The nanobody described here covers a compact patch of the metallothiol transferase FosB from Nocardia: a stretch of helix and the loops beside it, where greasy side chains lie among positively charged arginines. The structures and binding effects that follow all come from computation, and none has been measured.

Target sequence: MYIRMRIAYFSEVAVTIVLNHTIVPAADRHAAATFFADLLGLAVGGQIGPFAPVRVNDDLTLDFDDRVTVVPGHYGFLVDADTFDALLRRLARQPEVDFGSGVEHGWDRAINQLAGGRGVYVRAPDGHSYEFFTAAP

Starting nanobody: QVQLQESGGGLVQPGGSLRLSCAASGSLFGDYIMGWYRQVPGKERELVATIESDGSTDFADSARGRFTISRGNAKNTVYLQMNNLKPEDTAVYYCWSVYLGSTFKFTWGQGTQVTVSS

The two are predicted to dock like this:
Amino acid sequence: MYIRMRIAYFSEVAVTIVLNHTIVPAADRHAAATFFADLLGLAVGGQIGPFAPVRVNDDLTLDFDDRVTVVPGHYGFLVDADTFDALLRRLARQPEVDFGSGVEHGWDRAINQLAGGRGVYVRAPDGHSYEFFTAAP
Amino acid sequence: QVQLQESGGGLVQPGGSLRLSCAASGSLFGDYIMGWYRQVPGKERELVATIESDGSTDFADSARGRFTISRGNAKNTVYLQMNNLKPEDTAVYYCWSVYLGSTFKFTWGQGTQVTVSS
């Protein structure tokens, strides 16, 4: 059953704002999508128009697009502990991938404990910073 | 604070064998991963092998079938047995470890040179 059936159960209509999709600039959309998906054990979806999509969860899709100039961006994701542990195991197996405790710490292959959780910054080949944390800053 | 020290590198002829050792100076408890990277100058580092605290192992395709990874009885030493060595195995080999916990830290050693030359 879809979102519309869920809404039909409300006694009051709640206004909900959810980021449904966003474009991630890439030099090569398939390579960039694969890099991101592999970090989290996700799959690259079939190409939709000019995009290589990665469905992050039921609500969010990242659309990797290689027709635009890449300017490094920052993307932060709240993840559960099991997802974070799996991410660290994957990063340990990828010596070519830079990650660290904070962008200002020079990709030190460590994590932080901000906000009482765990966090890590991963540098994409295109220069984007992907941040993952178990407690929101 | 854990420190890692590699040993066992050297010069060997093609088809030969070497055993690399990685000793951890400190205690590794709980959930951790240890393993080996290698790097040829001017190229990216390459994963070689991993061993987890539960004994599970994994290998890069280039190493599978020729290399094995194991732990010593005290679990503070990791060994990489490299058999049927080829010139393309020439690299600096780095031991690394990651302790999976709230005080997480990824650590690696200084490296040991392996040279396979006819």

Residues are numbered sequentially along each chain, with no antibody numbering scheme. The target's helix presents Leu88, Arg89, Ala92 and Arg93, and its loops add Pro95, Phe99, Arg109, Ala110, Ile111 and Gln113. In the starting model, the binder's Asp31 (CDR1) forms a salt bridge with Arg89, and its Glu52 (CDR2) pairs with both Arg89 and Arg93. CDR3 lays Trp96, Leu100, Phe104 and Phe106 against the helix and loops, while framework residues rest on Arg93, Pro95 and Arg109.

Every mutation is in the binder. Each variant is built from, and compared with, the best design so far, called the reference.

## Variant 1: Phe104Tyr

Phe104Tyr is a poorer predicted binder than the starting design. In CDR3, Phe104 packs against the target's Leu88, Ala110 and Ile111, a largely nonpolar spot. Tyrosine adds a hydroxyl that may be hard to accommodate as the loop sits here, but the variant has no reliable pose in which to check this.

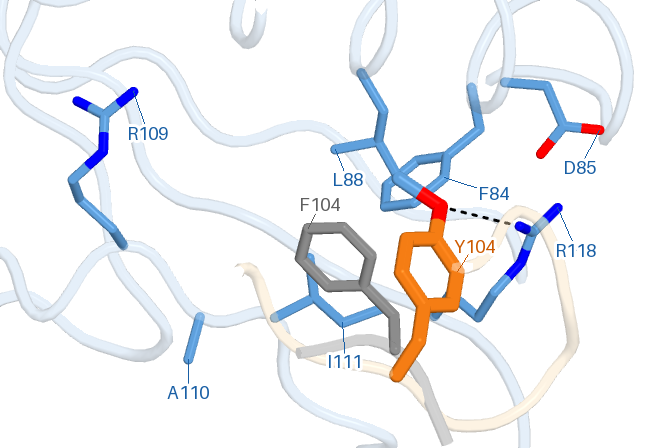
Phe104Tyr near the target's Leu88, Ala110 and Ile111, with the old side chain in gray, the new one in orange and target residues in blue. Dashes in these pictures mark polar contacts in a single prediction; only those that persist from model to model count as bonds in the text.

## Variant 2: Ile33Val + Ser102Leu + Phe106Tyr

Together, Ile33Val + Ser102Leu + Phe106Tyr are predicted to be neutral. In CDR1, the shorter Val33 only grazes the target's Arg89, on which isoleucine packed. In CDR3, Leu102 trades a backbone hydrogen bond to the target's Gln113 for one to Ile111 and packs on both. Tyr106 adds hydrogen bonds to the target's Arg109 and the backbone of Leu91 and Ala92. However, the pose shifts, and the binder's Arg45, Leu47 and Trp96 lose contacts, so gains and losses may cancel.

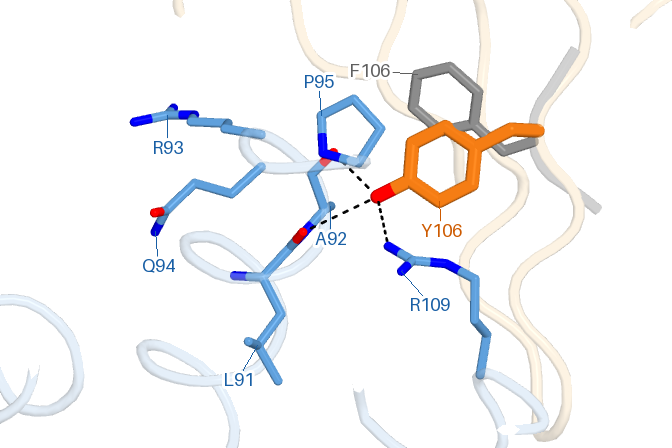
Phe106Tyr beside the target's Leu91, Ala92, Pro95 and Arg109, with the old binder laid onto the new pose.

## Variant 3: Phe104Leu

Phe104Leu is predicted to be deleterious, and the complex can no longer be modelled with confidence. Leucine is hydrophobic too, but smaller and branched. It probably cannot span the target's Leu88, Ala110 and Ile111 as the flat ring does.

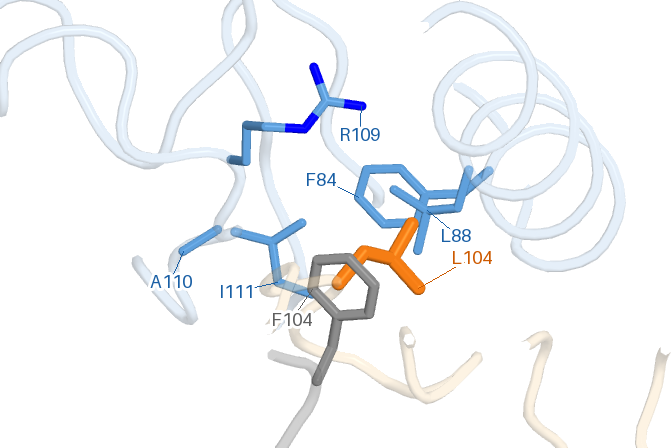
Phe104Leu near the target's Leu88, Ala110 and Ile111, with the variant laid onto the earlier pose.

## Variant 4: Asp31Gln + Thr50Val + Phe106Tyr

Asp31Gln + Thr50Val + Phe106Tyr leaves predicted binding about where it was. Uncharged Gln31 gives up the salt bridge to the target's Arg89, while Val50 in CDR2 packs on Arg93 as threonine did. Tyr106 again hydrogen-bonds to the target's Arg109 and the Ala92 backbone, and the pose again shifts. The new bonds may offset the lost charge pair. The starting design remains the reference.

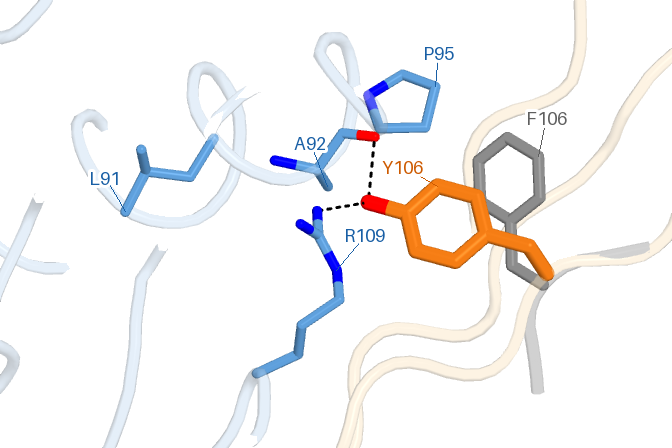
Phe106Tyr with the target's Ala92, Pro95 and Arg109, the old binder laid onto the new pose.

## Variant 5: Gly101Ser

The prediction for Gly101Ser is essentially unchanged. This CDR3 glycine only brushes the target's Ile111 and Arg118, and serine makes no lasting contact. A small side chain seems to be tolerated here without contributing anything.

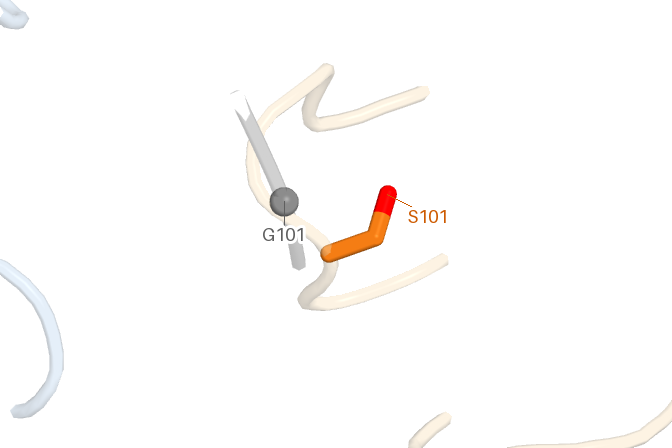
Gly101Ser, with no target residue close enough to be drawn.

## Variant 6: Ser102Glu

Ser102Glu is predicted to be neutral. The backbone hydrogen bond to the target's Gln113 survives, as it can when the side chain plays no part in it. The glutamate also leans on the target's Arg118, but forms no salt bridge, which may be why the added charge brings no benefit.

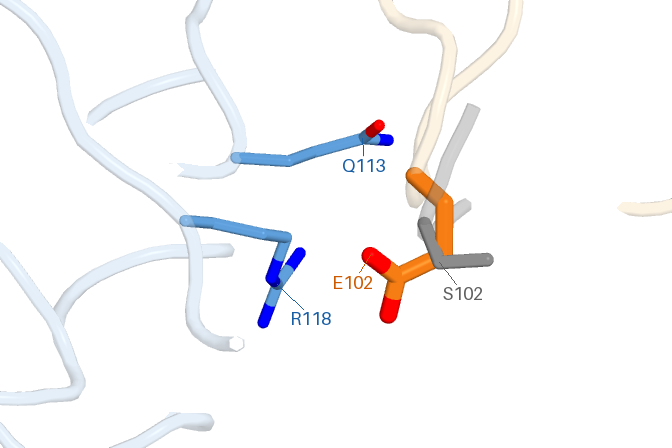
Ser102Glu beside the target's Gln113 and Arg118.

## Variant 7: Gly101Trp

With Gly101Trp, the nanobody is a poorer predicted binder and has no dependable pose. Glycine has little contact with the target, so lost contacts do not explain this. Since serine is tolerated, the bulk of tryptophan may be disturbing the shape of CDR3.

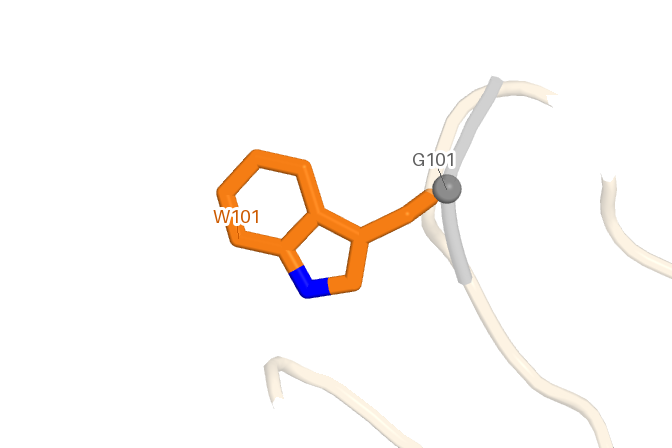
Gly101Trp, with no target residue near enough to appear.

## Variant 8: Ile33Val

On its own, Ile33Val is predicted to be deleterious. Ile33 packs on the target's Arg89, and valine, one carbon shorter, may support that contact less well, although the pose is too uncertain to tell. The same mutation is part of neutral variant 2, where its companions may compensate.

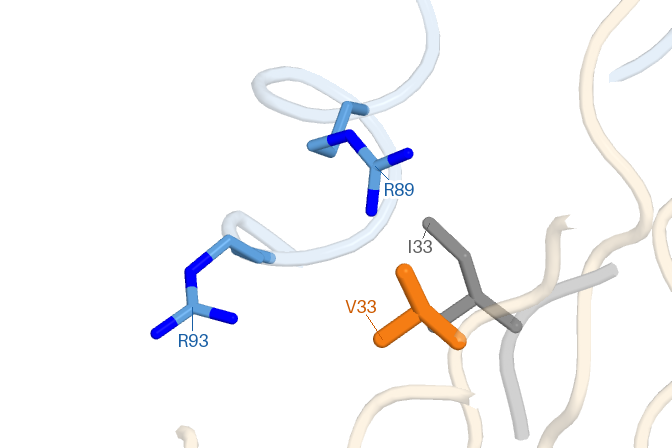
Ile33Val near the target's Arg89 and Arg93.

## Variant 9: Phe106Glu

Phe106Glu is a better predicted binder and becomes the reference. Phenylalanine packed on the target's Ala92 and Arg109, whereas glutamate forms a salt bridge with Arg109. Nearby, the binder's Phe104 gains contact with Ala92, while its framework Arg45 and Trp108 let go of the target's Pro95 and Arg109, respectively. A charged partner appears to suit this arginine better than either ring tried here.

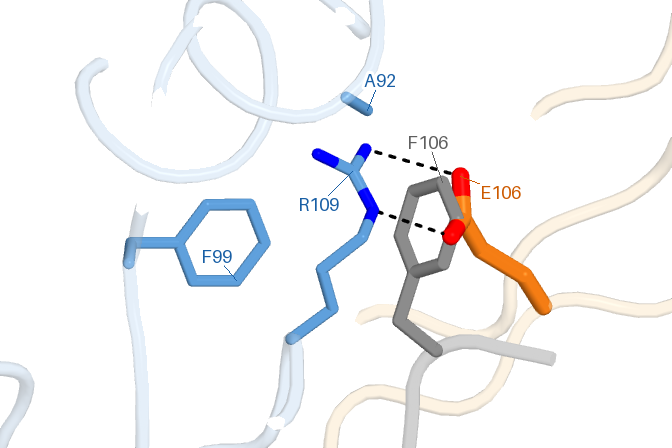
Phe106Glu with the target's Ala92, Phe99 and Arg109.

## Variant 10: Ile33Glu

Ile33Glu is predicted to be deleterious relative to the new reference, in which Ile33 lies only loosely against the target's Arg89, Ala92 and Arg93. An acid looks like a natural partner for those arginines, yet no convincing pose emerges. The contacts do not explain why, though the binder already has acids nearby at positions 31, 52 and 58.

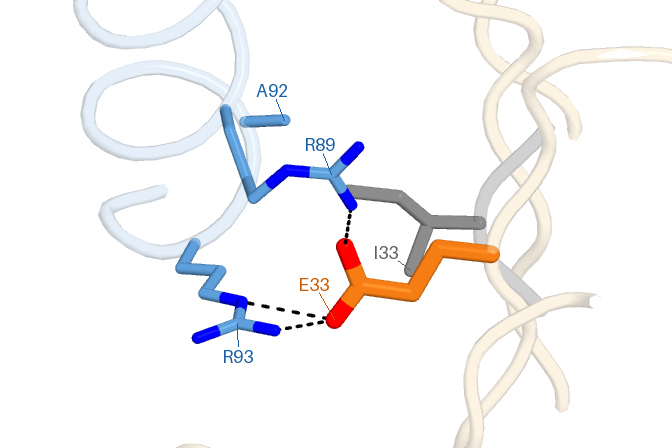
Ile33Glu near the target's Arg89, Ala92 and Arg93.

## Variant 11: Ile33Trp + Asp58Gln + Phe104Trp

Ile33Trp + Asp58Gln + Phe104Trp yields a poorer predicted binder with an uncertain pose. Ile33 and the CDR2 residue Asp58 make only glancing contacts, but Phe104 now nestles among the target's Leu88, Ala92, Phe99 and Ile111. Two large tryptophans could crowd the interface, though no single mutation can be blamed.

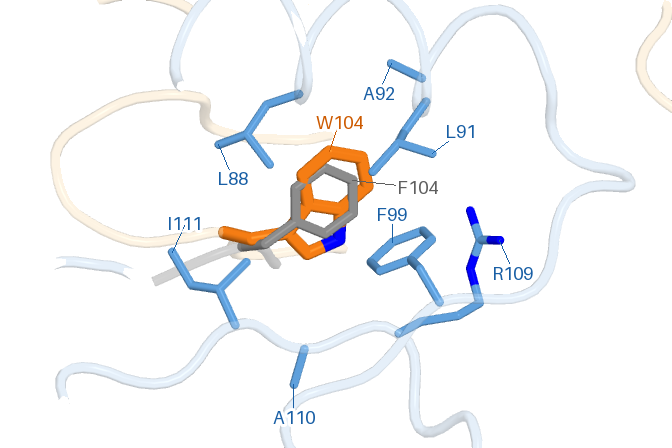
Phe104Trp among the target's Leu88, Ala92, Phe99 and Ile111.

## Variant 12: Leu100Arg

Leu100Arg is predicted to be strongly deleterious, leaving no trustworthy pose. Leu100 in CDR3 packs on the target's Leu88 and Arg89. Arginine would put a positive charge beside Arg89 and replace a greasy partner for Leu88, and both probably count against it.

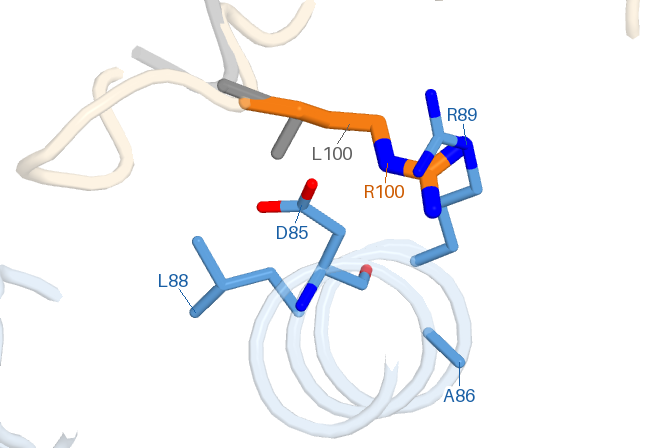
Leu100Arg near the target's Leu88 and Arg89, with the variant laid onto the earlier pose.

## Variant 13: Phe104Tyr

Phe104Tyr, now alongside Glu106, is predicted to be beneficial and is carried forward. Tyrosine keeps the ring's contacts with the target's Leu88, Ala92, Phe99 and Ile111, and adds packing on Arg109. This is the mutation that fared poorly in variant 1, and only the binder's residue 106 differs between the two. Glu106 may let the ring settle where its hydroxyl has room.

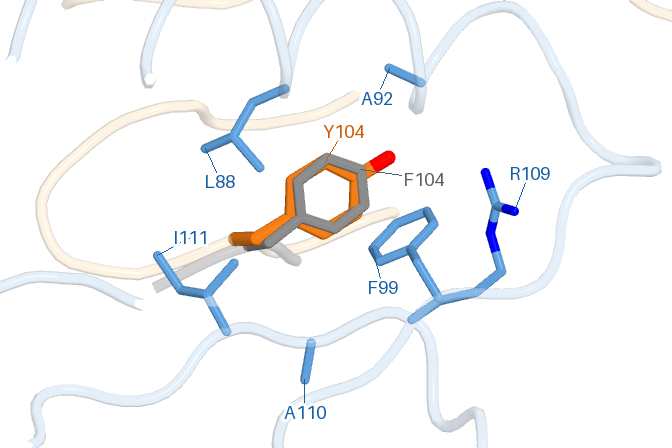
Phe104Tyr among the target's Leu88, Ala92, Phe99, Arg109 and Ile111.

## Variant 14: Tyr104Leu

Tyr104Leu is a far poorer predicted binder, and its placement is unreliable. Leucine is unlikely to reach across the target surface that tyrosine covers, from Leu88 and Ala92 to Phe99, Arg109 and Ile111. It has now lost to a ring in two backgrounds, suggesting that hydrophobicity alone is not enough.

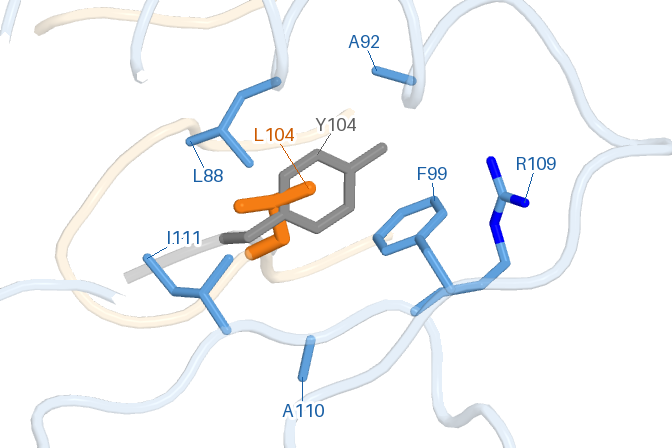
Tyr104Leu among the target's Leu88, Ala92, Phe99, Arg109 and Ile111.

## Variant 15: Ile33Glu + Asp58Arg + Leu100Tyr

Ile33Glu + Asp58Arg + Leu100Tyr gives a far better predicted binder, and all three mutations enter the reference. Glu33 exchanges packing on the target's Arg89 for a salt bridge with Arg93. Tyr100 keeps leucine's contacts with the target's Leu88 and Arg89 and extends to Ala92. Arg58 packs on Arg93, which aspartate hardly reached, despite their like charges.

Elsewhere, the binder's Tyr37 moves its hydrogen bond from the target's Ala92 backbone to that of Arg93, its Trp96 and Trp108 gain packing, and its Thr50 and Gly101 lose hydrogen bonds. Ile33Glu alone was deleterious in variant 10, so its setting seems to matter. Replacing Asp58 may relieve a crowding of acids, but the credit cannot be divided among the three.

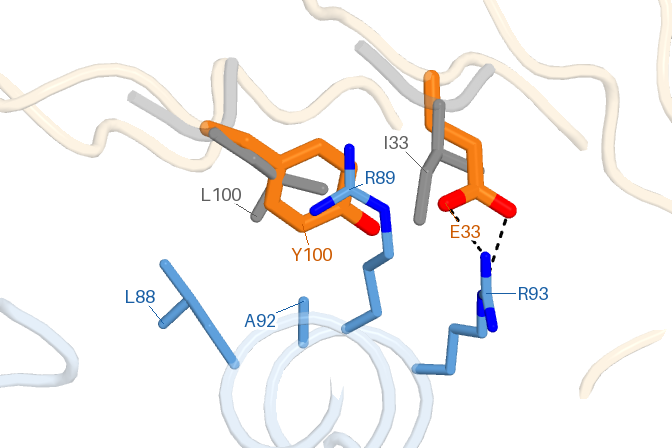
Leu100Tyr and Ile33Glu against the target's Leu88, Arg89, Ala92 and Arg93.

## Variant 16: Asp31Tyr + Glu33Leu + Tyr104His

The combination Asp31Tyr + Glu33Leu + Tyr104His is predicted to be severely deleterious, with no credible pose. It removes the acids that pair with the target's Arg89 and Arg93, and puts a smaller, more polar ring into the hydrophobic spot by Leu88. Any or all of these could be responsible.

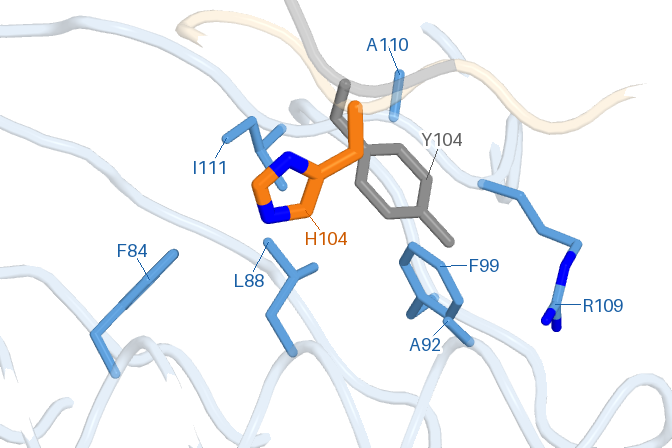
Tyr104His near the target's Leu88, Phe99, Arg109 and Ile111, with the variant laid onto the earlier pose.

## Variant 17: Val98Asp

Val98Asp makes a much poorer predicted binder, again without a settled pose. Val98 in CDR3 merely skims the target's Ala92, too light a contact to explain so large a loss. Aspartate may bury an unpaired charge or unsettle the loop.

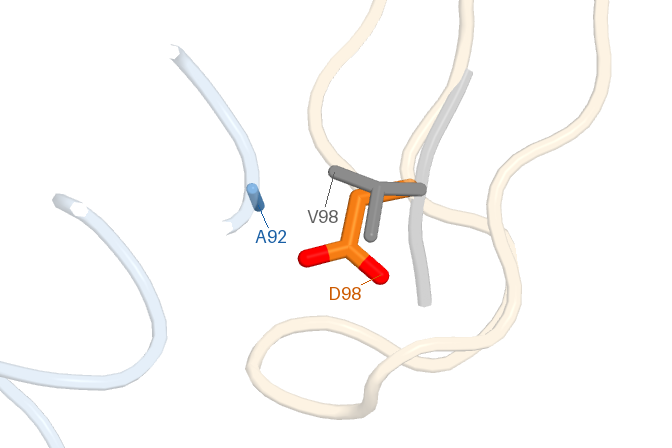
Val98Asp beside the target's Ala92.

## The resulting design

The best design overall is variant 15, which carries Ile33Glu + Asp58Arg + Leu100Tyr + Phe104Tyr + Phe106Glu. It is a far better predicted binder than the starting nanobody, and its interface is modelled with confidence.

Final nanobody: QVQLQESGGGLVQPGGSLRLSCAASGSLFGDYEMGWYRQVPGKERELVATIESDGSTRFADSARGRFTISRGNAKNTVYLQMNNLKPEDTAVYYCWSVYYGSTYKETWGQGTQVTVSS

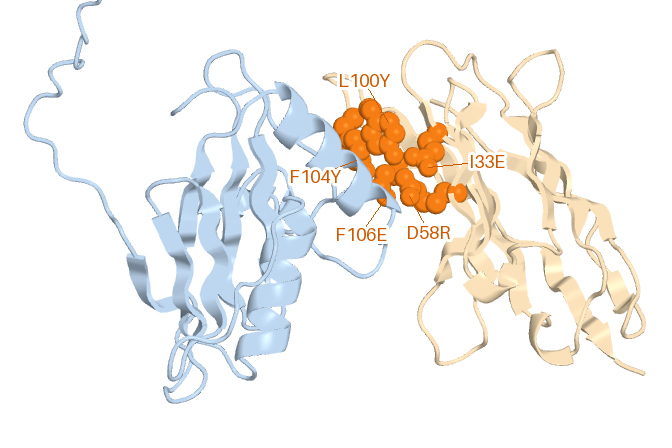
The whole final complex, with the target in pale blue, the binder in pale orange and the side chains that differ from the start as orange spheres.

## What this target wants from a binder

The predictions favor acids placed to meet three target arginines: the binder's Asp31 and Glu52 for Arg89, Glu33 and Glu52 for Arg93, and Glu106 for Arg109. Glu106 helps as a single change, while Glu33 is favored only in the company of Arg58 and Tyr100, with Tyr104 already present.

Between these charges, the models favor aromatic packing. Binder position 104 needs a six-membered ring over the target's Leu88, Ala92, Phe99 and Ile111, preferably tyrosine once Glu106 is in place. Position 100 suits leucine or, in the final combination, tyrosine against the helix. The binder's Trp96, Tyr37 and Trp108 complete the cover over the target's Ala92, Arg93 and Pro95, and position 102 tolerates varied side chains.

The predictions argue against leucine at binder position 104, arginine at 100, tryptophan at 101 and aspartate at 98, and against shortening Ile33 by itself. They also favor judging each mutation with its neighbors, since the same side chain can be deleterious in one design and beneficial in another.